The target was a cytochrome P460 domain-containing protein from Pseudomonadota.

Target sequence: MTTRLLLSAAAIAVSASAAYADGHACTFDAEIPDFTQEQIDALYECVRDELPAAYGAGDNEVAAVYREWEAAATGPAAPGFHGGRFLNTFVNETGYAEYIRYEDDDEAFEMPVGTVIAKESYTLRDNAPRIGPLFIMTRGETADYPDTDGWIYSAVQPNGDPMGISQSFCHDCHGGFSFSDSLGYPAFEVRLGE

Starting nanobody binder, numbered sequentially rather than by an antibody scheme: QVQLVESGGGLVQAGGSLRLSCAASGFIVSIDLAHWYRQAPGKEREWVAAISTGGGYTHYADSVKGRFTISRDNAKNTVYLQMNSLKPEDTAVYYCNVLAEDDDDLLGEYWGQGTQVTVSA

Predicted starting complex, target first:
């Protein structure tokens, strides 16, 4: 029963039947903005193992280890500013306890130096799951990175290569979160502690 | 090769309007997050507006709020900046700056070449 059920059980039919990967529905007859959390989670199962493998195809050190970190949410969040992509957030030991307080009302708040946040991304396009970049924020000393309020931005492509993206591209938006040390936390619905 | 082409600039009197376009061509499947920047002679480049991939989230510099509207047409891979109530201080070269996806699902940052906007008193 569960031998194949968890991979392709008929009754689970998360409303999709066109294509399966690893026993989960991997396509849906819904537009991204209309996905339920159940559909977001189901699509994630189709790429869960592929995400770290894809990012790990290159030499990025965060890509190699971030899945050993604690997840900073109950699951992937509905899209926000990272364009139609669902995001699942991981935070290293240095930052985890502070991150999951979801502080957003203190302009003096700063994450501990050495915090690394990694966000997996994925979507549904052309009726197939698509892996997006691993987005990475690394906290340094504010005095060392004054133009980005202490943050260093990077990303790893789905093929393991670094993504060529400027610090200002990322921080021109993130700098607006000044009451949370430039952090855009996961959507409220997936935050831990509720 | 990816090309971003801005158009719609020109000479206009104060109080007038212009609509800028930024169209992607080449191997681009879609424009992701997009910004408009501007640079006046002798000044540093300044951020003007941003729009999310779906168009549901927009953000503006204080100097243009209420006068400029960023929008997009994803079917045409084009981002727009509607500029109303133009002032002489809006005179600048306007650039689009986008995160865009190619046909191998790889994202990259691209800049257009710019379009001149001149607002006369």
């Amino acid at each position: 029963m569960t031998t194949r059920l968890l991979l392709s059980a008929a009754a689970i039919a998360v409303s999709a039947s066109a294509a399966y990967a690893d026993g989960h529905a991997c396509t849906f007859d819904a537009e991204i903005p209309d996905f339920t959390q159940e559909q977001i989670d189901a699509l994630y199962e189709c790429v869960r193992d592929e995400l770290p493998a894809a990012y790990g195809a290159g030499d990025n050190e965060v890509a190699a280890v971030y899945r050993e970190w604690e997840a900073a949410a109950t699951g992937p969040a509905a899209p926000g500013f990272h364009g139609g992509r669902f995001l699942n957030t991981f935070v290293n030991e240095t930052g985890y306890a502070e991150y999951i307080r979801y502080e957003d009302d203190d302009e003096a708040f700063e994450m501990p130096v050495g915090t690394v946040i990694a966000k997996e991304s994925y979507t549904l396009r052309d009726n197939a799951p698509r892996i997006g970049p691993l987005f990475i924020m690394t906290r340094g000393e504010t005095a060392d990175y004054p133009d980005t309020d202490g943050w260093i931005y990077s990303a790893v492509q789905p093929n393991g290569d670094p993504m060529g993206i400027s610090q200002s591209f990322c921080h021109d938006c993130h700098g607006g979160f000044s009451f949370s040390d430039s952090l855009g936390y996961p959507a409220f619905e997936v935050r831990l502690g509720e | 090769q990816v090309q971003l082409v801005e158009s719609g600039g020109g000479l206009v009197q104060a109080g007038g309007s212009l609509r800028l376009s930024c169209a992607a061509s080449g191997f681009i499947v879609s424009i992701d997050l997009a910004h408009w920047y501007r640079q006046a002679p002798g000044k540093e480049r300044e951020w003007v507006a941003a729009i999310s991939t779906g168009g549901g989230y927009t953000h503006y510099a204080d100097s243009v709020k209420g006068r400029f509207t960023i929008s997009r047409d994803n079917a045409k891979n084009t981002v727009y900046l509607q500029m109303n109530s133009l002032k002489p201080e809006d005179t600048a070269v306007y650039y689009c700056n986008v995160l865009a996806e190619d046909d191998d699902d790889l994202l990259g940052e691209y800049w257009g070449q710019g379009t001149q906007v001149t607002v006369s008193a």

All structures and outcomes described here were computed, and none was measured experimentally.

In the first trial, the Leu99Trp replacement reduced predicted affinity. In the binder's CDR3, Leu99 had rested against target Met163, Ile165 and Phe169. Tryptophan kept these partners and also reached target His82 and Phe135, so lost contacts did not explain the result. Its large ring may have fitted this hydrophobic patch less comfortably.

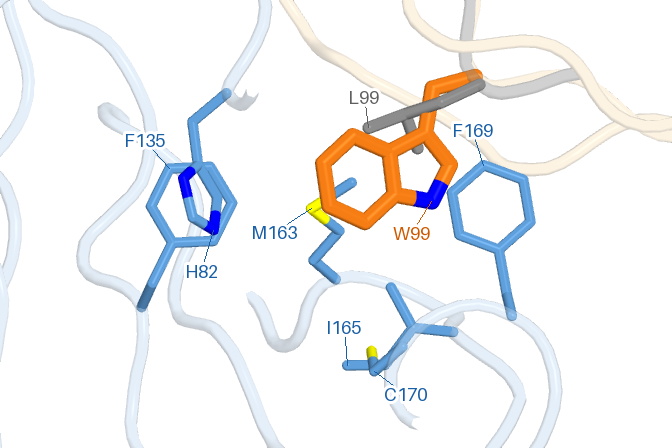
Leu99Trp is shown near target His82, Phe135, Met163, Ile165 and Phe169, with the old side chain gray, the new one orange and target residues blue. In every panel, a dashed line is a polar contact in that particular model; the text follows the consensus of the predictions, so the two can differ.

For Asp32Glu + Leu33Phe + Leu106Pro, predicted binding was much lower. In CDR1, Asp32 had formed a salt bridge with target Arg85 and Leu33 had lain against target Phe169, while Leu106 in CDR3 had contacted target Gln157. The variant could not be placed reliably on the target, leaving its contacts and the responsible replacement unknown.

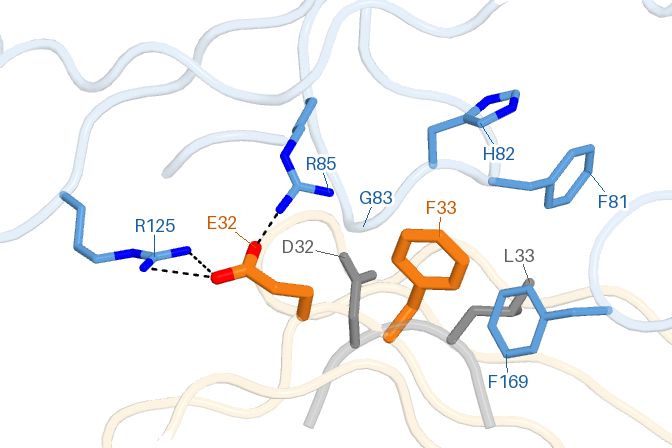
Leu33Phe and Asp32Glu are shown near target Phe81, Arg85, Arg125 and Phe169.

The binder carrying Leu33Ile + Asp105Val + Leu107Pro roughly matched the running best, still the starting design, in predicted binding. Ile33 kept target Phe169 and added His82. In CDR3, Val105 gave up salt bridges to target Arg125 and Arg130, although binder Asp103 now paired with Arg125. Pro107 lost target Arg85 and Met163 but retained Pro133 and a backbone hydrogen bond to Gln157. Gains may have offset losses, and the set was not kept.

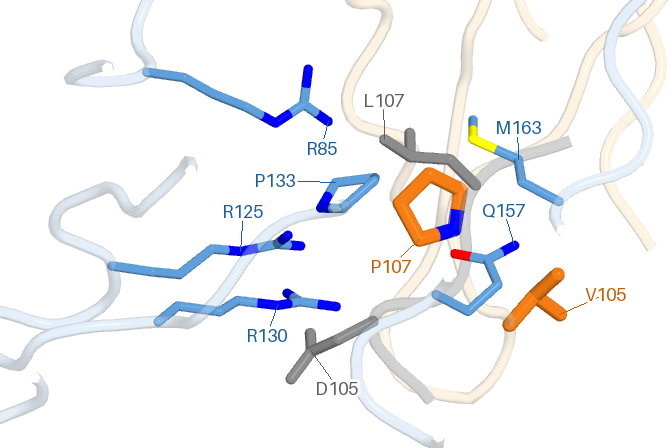
Leu107Pro and Asp105Val are shown near target Arg85, Arg125, Arg130, Pro133 and Met163.

Thr53Tyr + Val98Tyr + Glu109Tyr was predicted to be detrimental to binding. Thr53 in CDR2 had contacted target Gly83, and Val98 in CDR3 had only grazed target Phe169. Glu109, also in CDR3, had hydrogen-bonded to the side chain and backbone of target Ser166. Crowding or the loss of those bonds could have mattered, but the modelled complex was too uncertain to say.

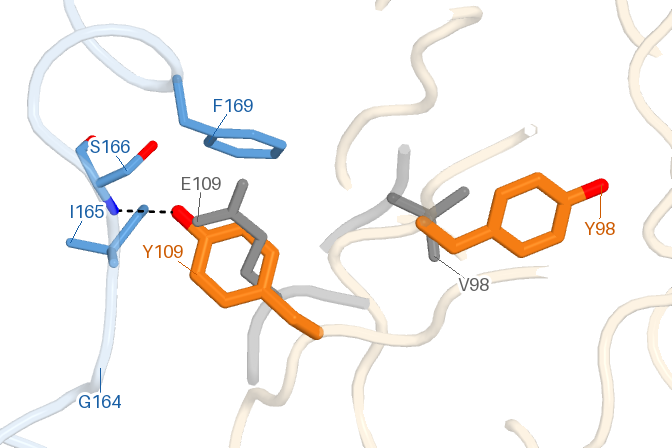
Glu109Tyr and Val98Tyr are shown near target Ile165, Ser166 and Phe169.

Against the running best, Leu107Tyr was predicted to make a better binder. Tyrosine preserved the leucine's contacts with target Arg85, Pro133 and Met163 and its backbone bond to Gln157. It added target Gly132 and Pro158 and a hydrogen bond to Arg85. Aromatic rings stack well on prolines and arginines, which probably outweighed the loss of binder Glu101's salt bridge to Arg85 and Leu99's contact with target Ile165. This design became the running best.

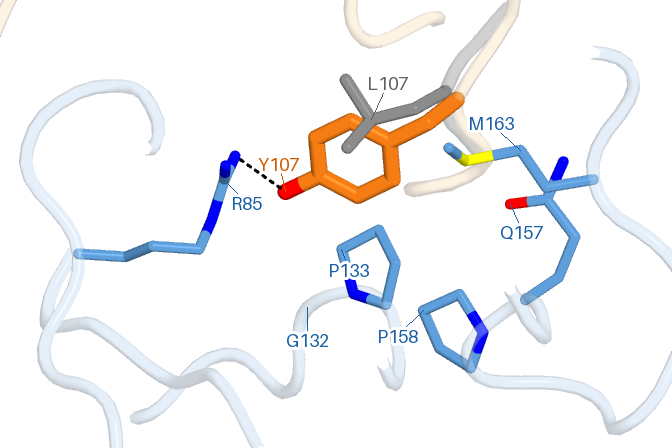
Leu107Tyr is shown near target Arg85, Gly132, Pro133, Pro158 and Met163.

Predicted binding under Asp32Glu + Ser52Ala + Leu106Gln was improved. Glu32 maintained the salt bridge to target Arg85, and Ala52 in CDR2 settled against target Phe81, which serine had only brushed. Gln106 kept target Gln157 but lost Asn159. Elsewhere, binder Val29 gained target Arg125 and binder Thr53 left target Gly83. These small shifts did not single out a cause, and all three replacements were carried forward.

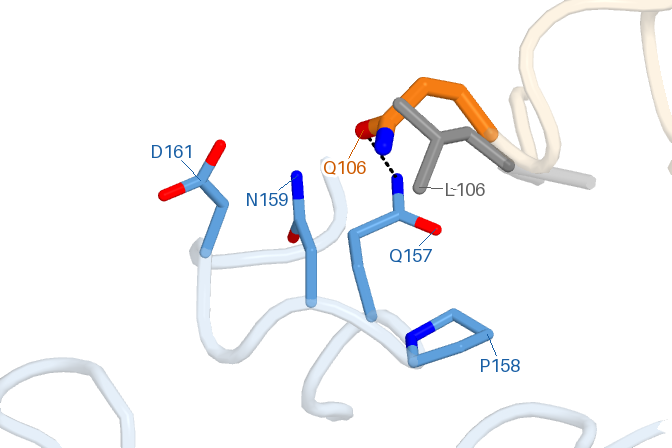
Leu106Gln is shown near target Gln157, Pro158, Asn159 and Asp161.

The His35Gly replacement sharply reduced predicted affinity. His35 in CDR1 had pressed against target Phe169 and hydrogen-bonded to its backbone, whereas glycine made no lasting contact. Removing the whole side chain may have left a cavity or loosened the binder's framework beside this ring.

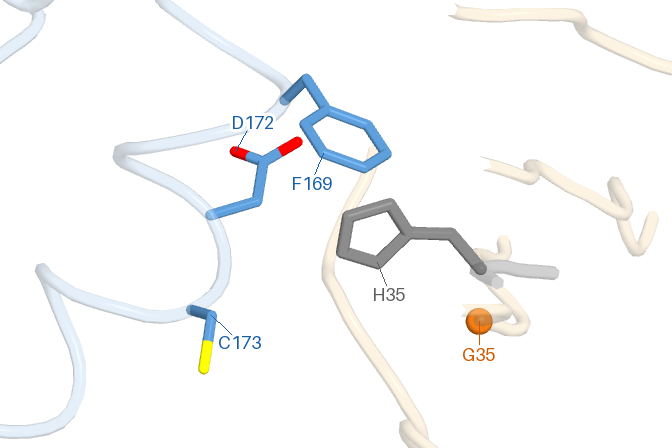
His35Gly is shown near target Phe169, Asp172 and Cys173.

For His35Leu + Asn97Phe + Glu101Gln, predicted binding was much lower. Leu35 and the CDR3 residue Phe97 both still touched target Phe169, but the histidine's hydrogen bond disappeared and binder Leu99 lost the ring. Gln101 exchanged salt bridges with target Arg85 and Arg125 for a hydrogen bond to Arg125. Both crowding around Phe169 and the lost charge were plausible causes.

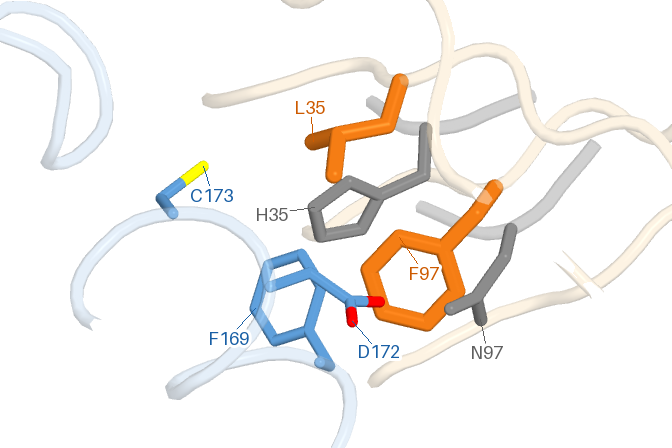
His35Leu and Asn97Phe are shown near target Phe169, Asp172 and Cys173.

The binder carrying Glu32Arg + Asp105Asn + Tyr107Leu fell far short of the running best in predicted binding. Arg32 placed a positive charge beside target Arg85, formerly its position's salt-bridge partner. Asn105 traded a salt bridge with target Arg130 for hydrogen bonds to Arg85 and Ile131, and Leu107 gave up target Gly132 and Pro158. Repulsion and the missing aromatic ring probably outweighed the new bonds.

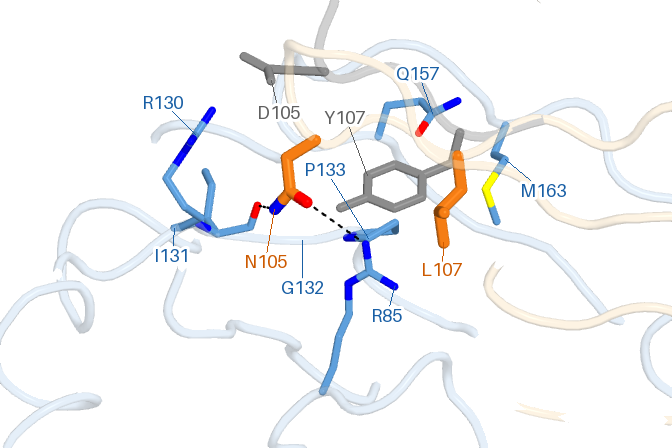
Tyr107Leu and Asp105Asn are shown near target Arg85, Arg130, Ile131 and Pro133.

Val29Gly + Glu101Pro + Tyr107Leu was predicted to be strongly detrimental to binding. Val29 in CDR1 had contacted target Arg125, and Glu101 had paired with target Arg85 and Arg125, but neither new residue engaged the target consistently. Leu107 also lost Arg85. Together, the replacements withdrew much of the binder's hold on this basic patch.

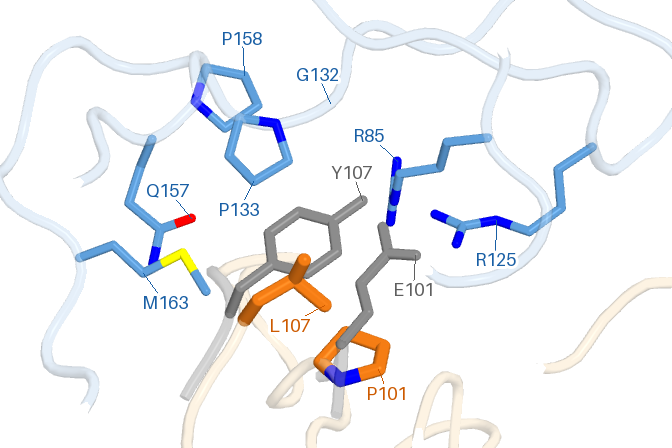
Tyr107Leu and Glu101Pro are shown near target Arg85, Arg125, Pro133 and Pro158.

Against the running best, Asn97Ser + Glu101Phe + Glu109Arg was predicted to make a far poorer binder. The original residues had supplied packing on target Phe169, salt bridges to Arg85 and Arg125, and hydrogen bonds to Ser166, respectively. No dependable arrangement of the complex emerged. Removing two acids and adding a base may have suited the arginine-rich site poorly.

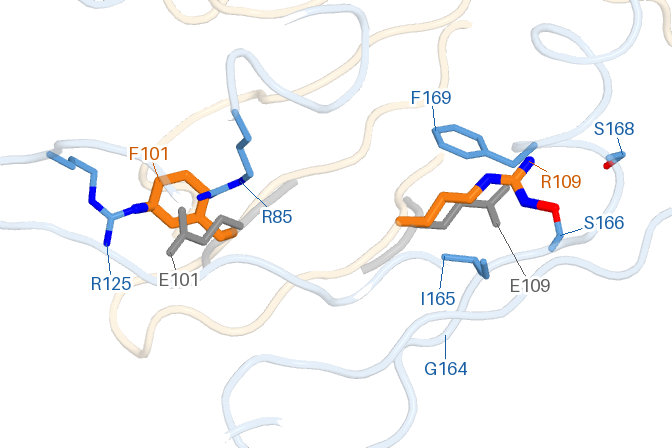
Glu109Arg and Glu101Phe are shown near target Arg85, Arg125, Ser166 and Phe169.

Predicted binding under Asp105Gln was essentially preserved. Glutamine gave up the salt bridge to target Arg130 and only skimmed Arg130, Gln157 and Pro158. This single replacement suggested that the bridge contributed little, perhaps because it was exposed to water. The running best retained Asp105.

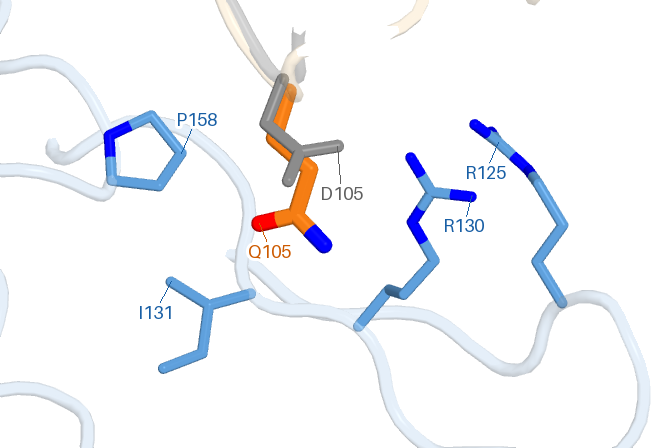
Asp105Gln is shown near target Arg125, Arg130, Ile131 and Pro158.

The Asn97Thr + Asp105Ser + Tyr107Arg replacements greatly reduced predicted affinity. Thr97 still contacted target Phe169, and Ser105 lost the apparently dispensable bridge to target Arg130. Arg107 lost target Gly132 and Pro158 and brought a like charge close to Arg85, making it the likeliest cause, although it was not tested alone.

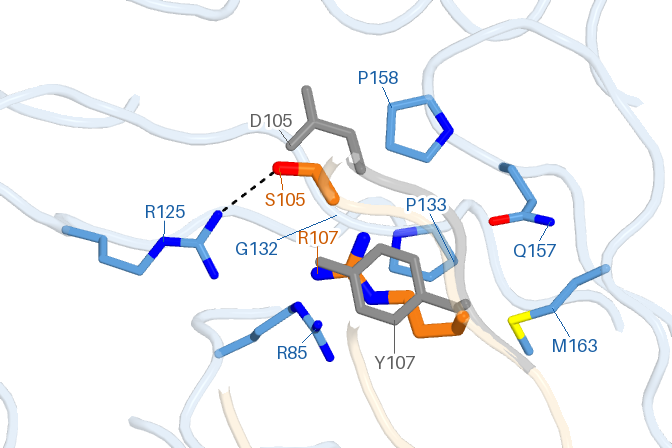
Tyr107Arg and Asp105Ser are shown near target Arg85, Gly132, Pro133 and Pro158.

For Gly54Ile + Tyr107Phe + Gly108Arg, predicted binding was higher. In CDR2, Ile54 packed against target Ile32 and Gly84, where glycine had made only glancing contact. Phe107 kept all the tyrosine's packing without its hydrogen bond to target Arg85, and Arg108 in CDR3 found no stable partner. Binder Leu33 gained target Phe81, while Val29 left target Arg125. Added hydrophobic contact may have driven the gain, but no replacement was isolated. All three entered the running best.

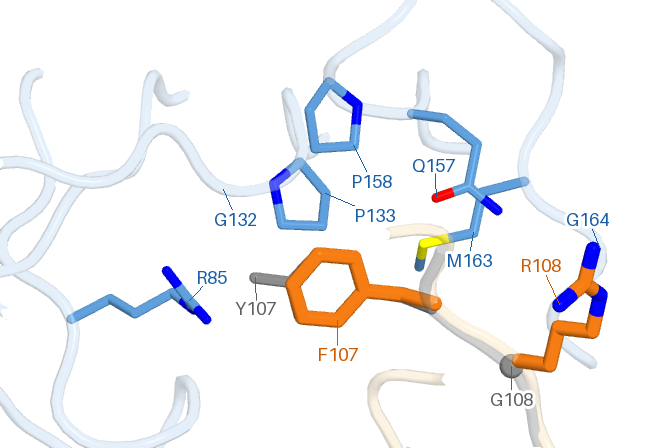
Tyr107Phe and Gly108Arg are shown near target Arg85, Pro133, Pro158, Met163 and Gly164.

The binder carrying His35Val roughly matched the running best in predicted binding. Valine lost the hydrogen bond to target Phe169 and made only slight contact with it. The bond therefore seemed unnecessary in this design, and the contrast with glycine suggested that some side-chain volume or backbone support mattered more. His35 was retained.

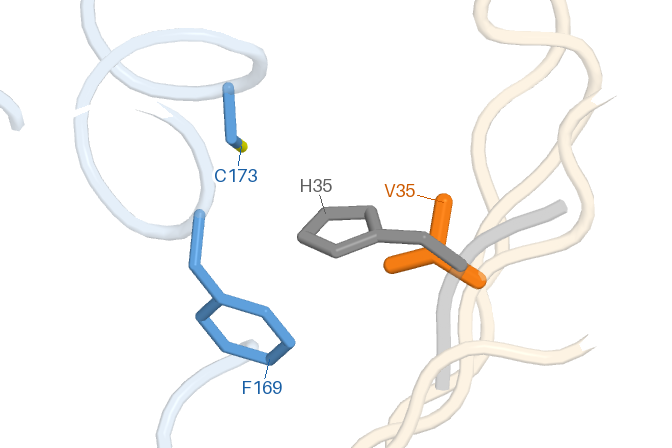
His35Val is shown near target Phe169 and Cys173.

His35Arg + Tyr57Phe + Phe107Tyr was predicted to be detrimental to binding. Arg35 reproduced the histidine's contacts with target Phe169, but binder Trp47 lost target Asp172. In CDR2, Phe57 stayed on target Phe81 but lost Gly80 and the hydrogen bond to the Pro79 backbone. Tyr107 regained its bond to target Arg85 and left Gly132. Since tyrosine had served well there earlier, the other two replacements were the likelier causes.

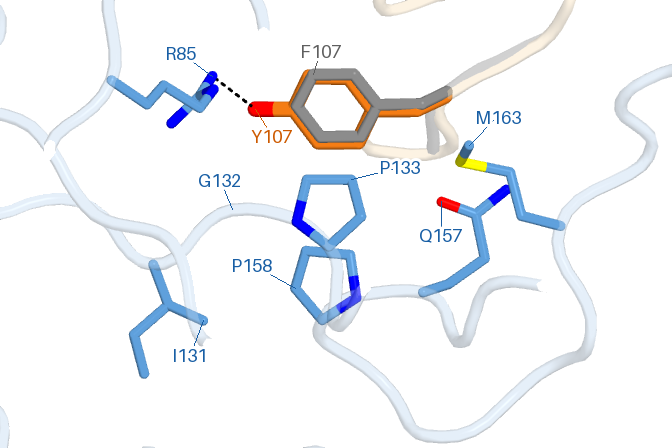
Phe107Tyr is shown near target Arg85, Gly132, Pro133, Pro158 and Met163.

Against the running best, Tyr57Ala + Glu101Gly + Phe107Ile was predicted to make a far poorer binder. Ala57 retained only target Phe81, and Gly101 lost salt bridges to target Arg85, Arg125 and Arg130. Ile107 no longer covered target Arg85, Gly132 or Pro158. The cost could not be divided among these simultaneous losses.

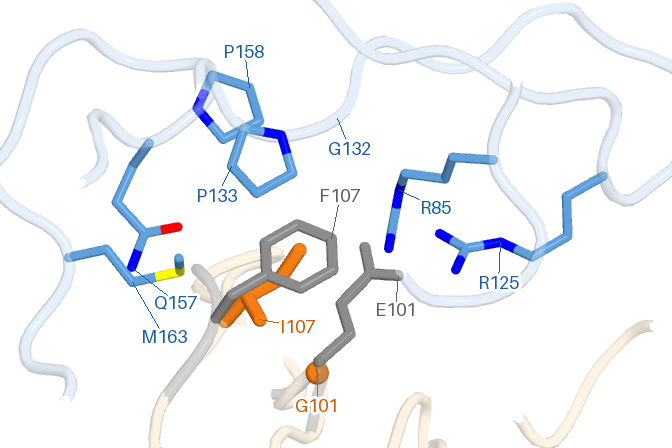
Phe107Ile and Glu101Gly are shown near target Arg85, Arg125, Gly132 and Pro158.

The best design overall carried Asp32Glu + Ser52Ala + Gly54Ile + Leu106Gln + Leu107Phe + Gly108Arg. It was predicted to bind far better than the start, and its interface was modelled with confidence.

Final sequence: QVQLVESGGGLVQAGGSLRLSCAASGFIVSIELAHWYRQAPGKEREWVAAIATIGGYTHYADSVKGRFTISRDNAKNTVYLQMNSLKPEDTAVYYCNVLAEDDDDQFREYWGQGTQVTVSA

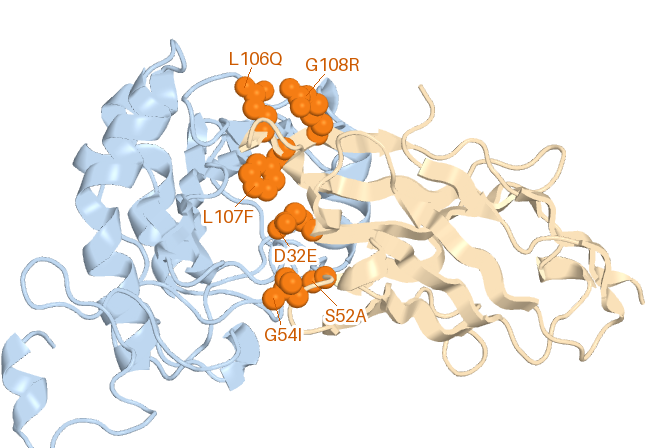
The final complex is shown with the target pale blue, the binder pale orange and side chains differing from the start as orange spheres.

The predictions favored an aromatic residue, phenylalanine or tyrosine, at binder position 107, lying against target Arg85, Gly132, Pro133, Pro158 and Met163. They also favored acids at binder positions 32 and 101, facing target Arg85 and Arg125. Every variant lacking Glu101 fared much worse, though always with other replacements present, whereas the charge at 105 was dispensable.

Around target Phe169, the favored binder kept moderately sized side chains: Leu33, histidine or valine at 35, Asn97 and Leu99. Binder Ala52 and Tyr57 covered target Phe81, and binder Ile54 reached target Ile32. Binder Glu109 bonded to target Ser166, and framework Tyr37 and Trp47 met target Asp172, although none of these six was tested alone. The predictions argued against glycine at 35 and tryptophan at 99 and, from combined replacements only, against arginine at 32 or 107, next to target Arg85.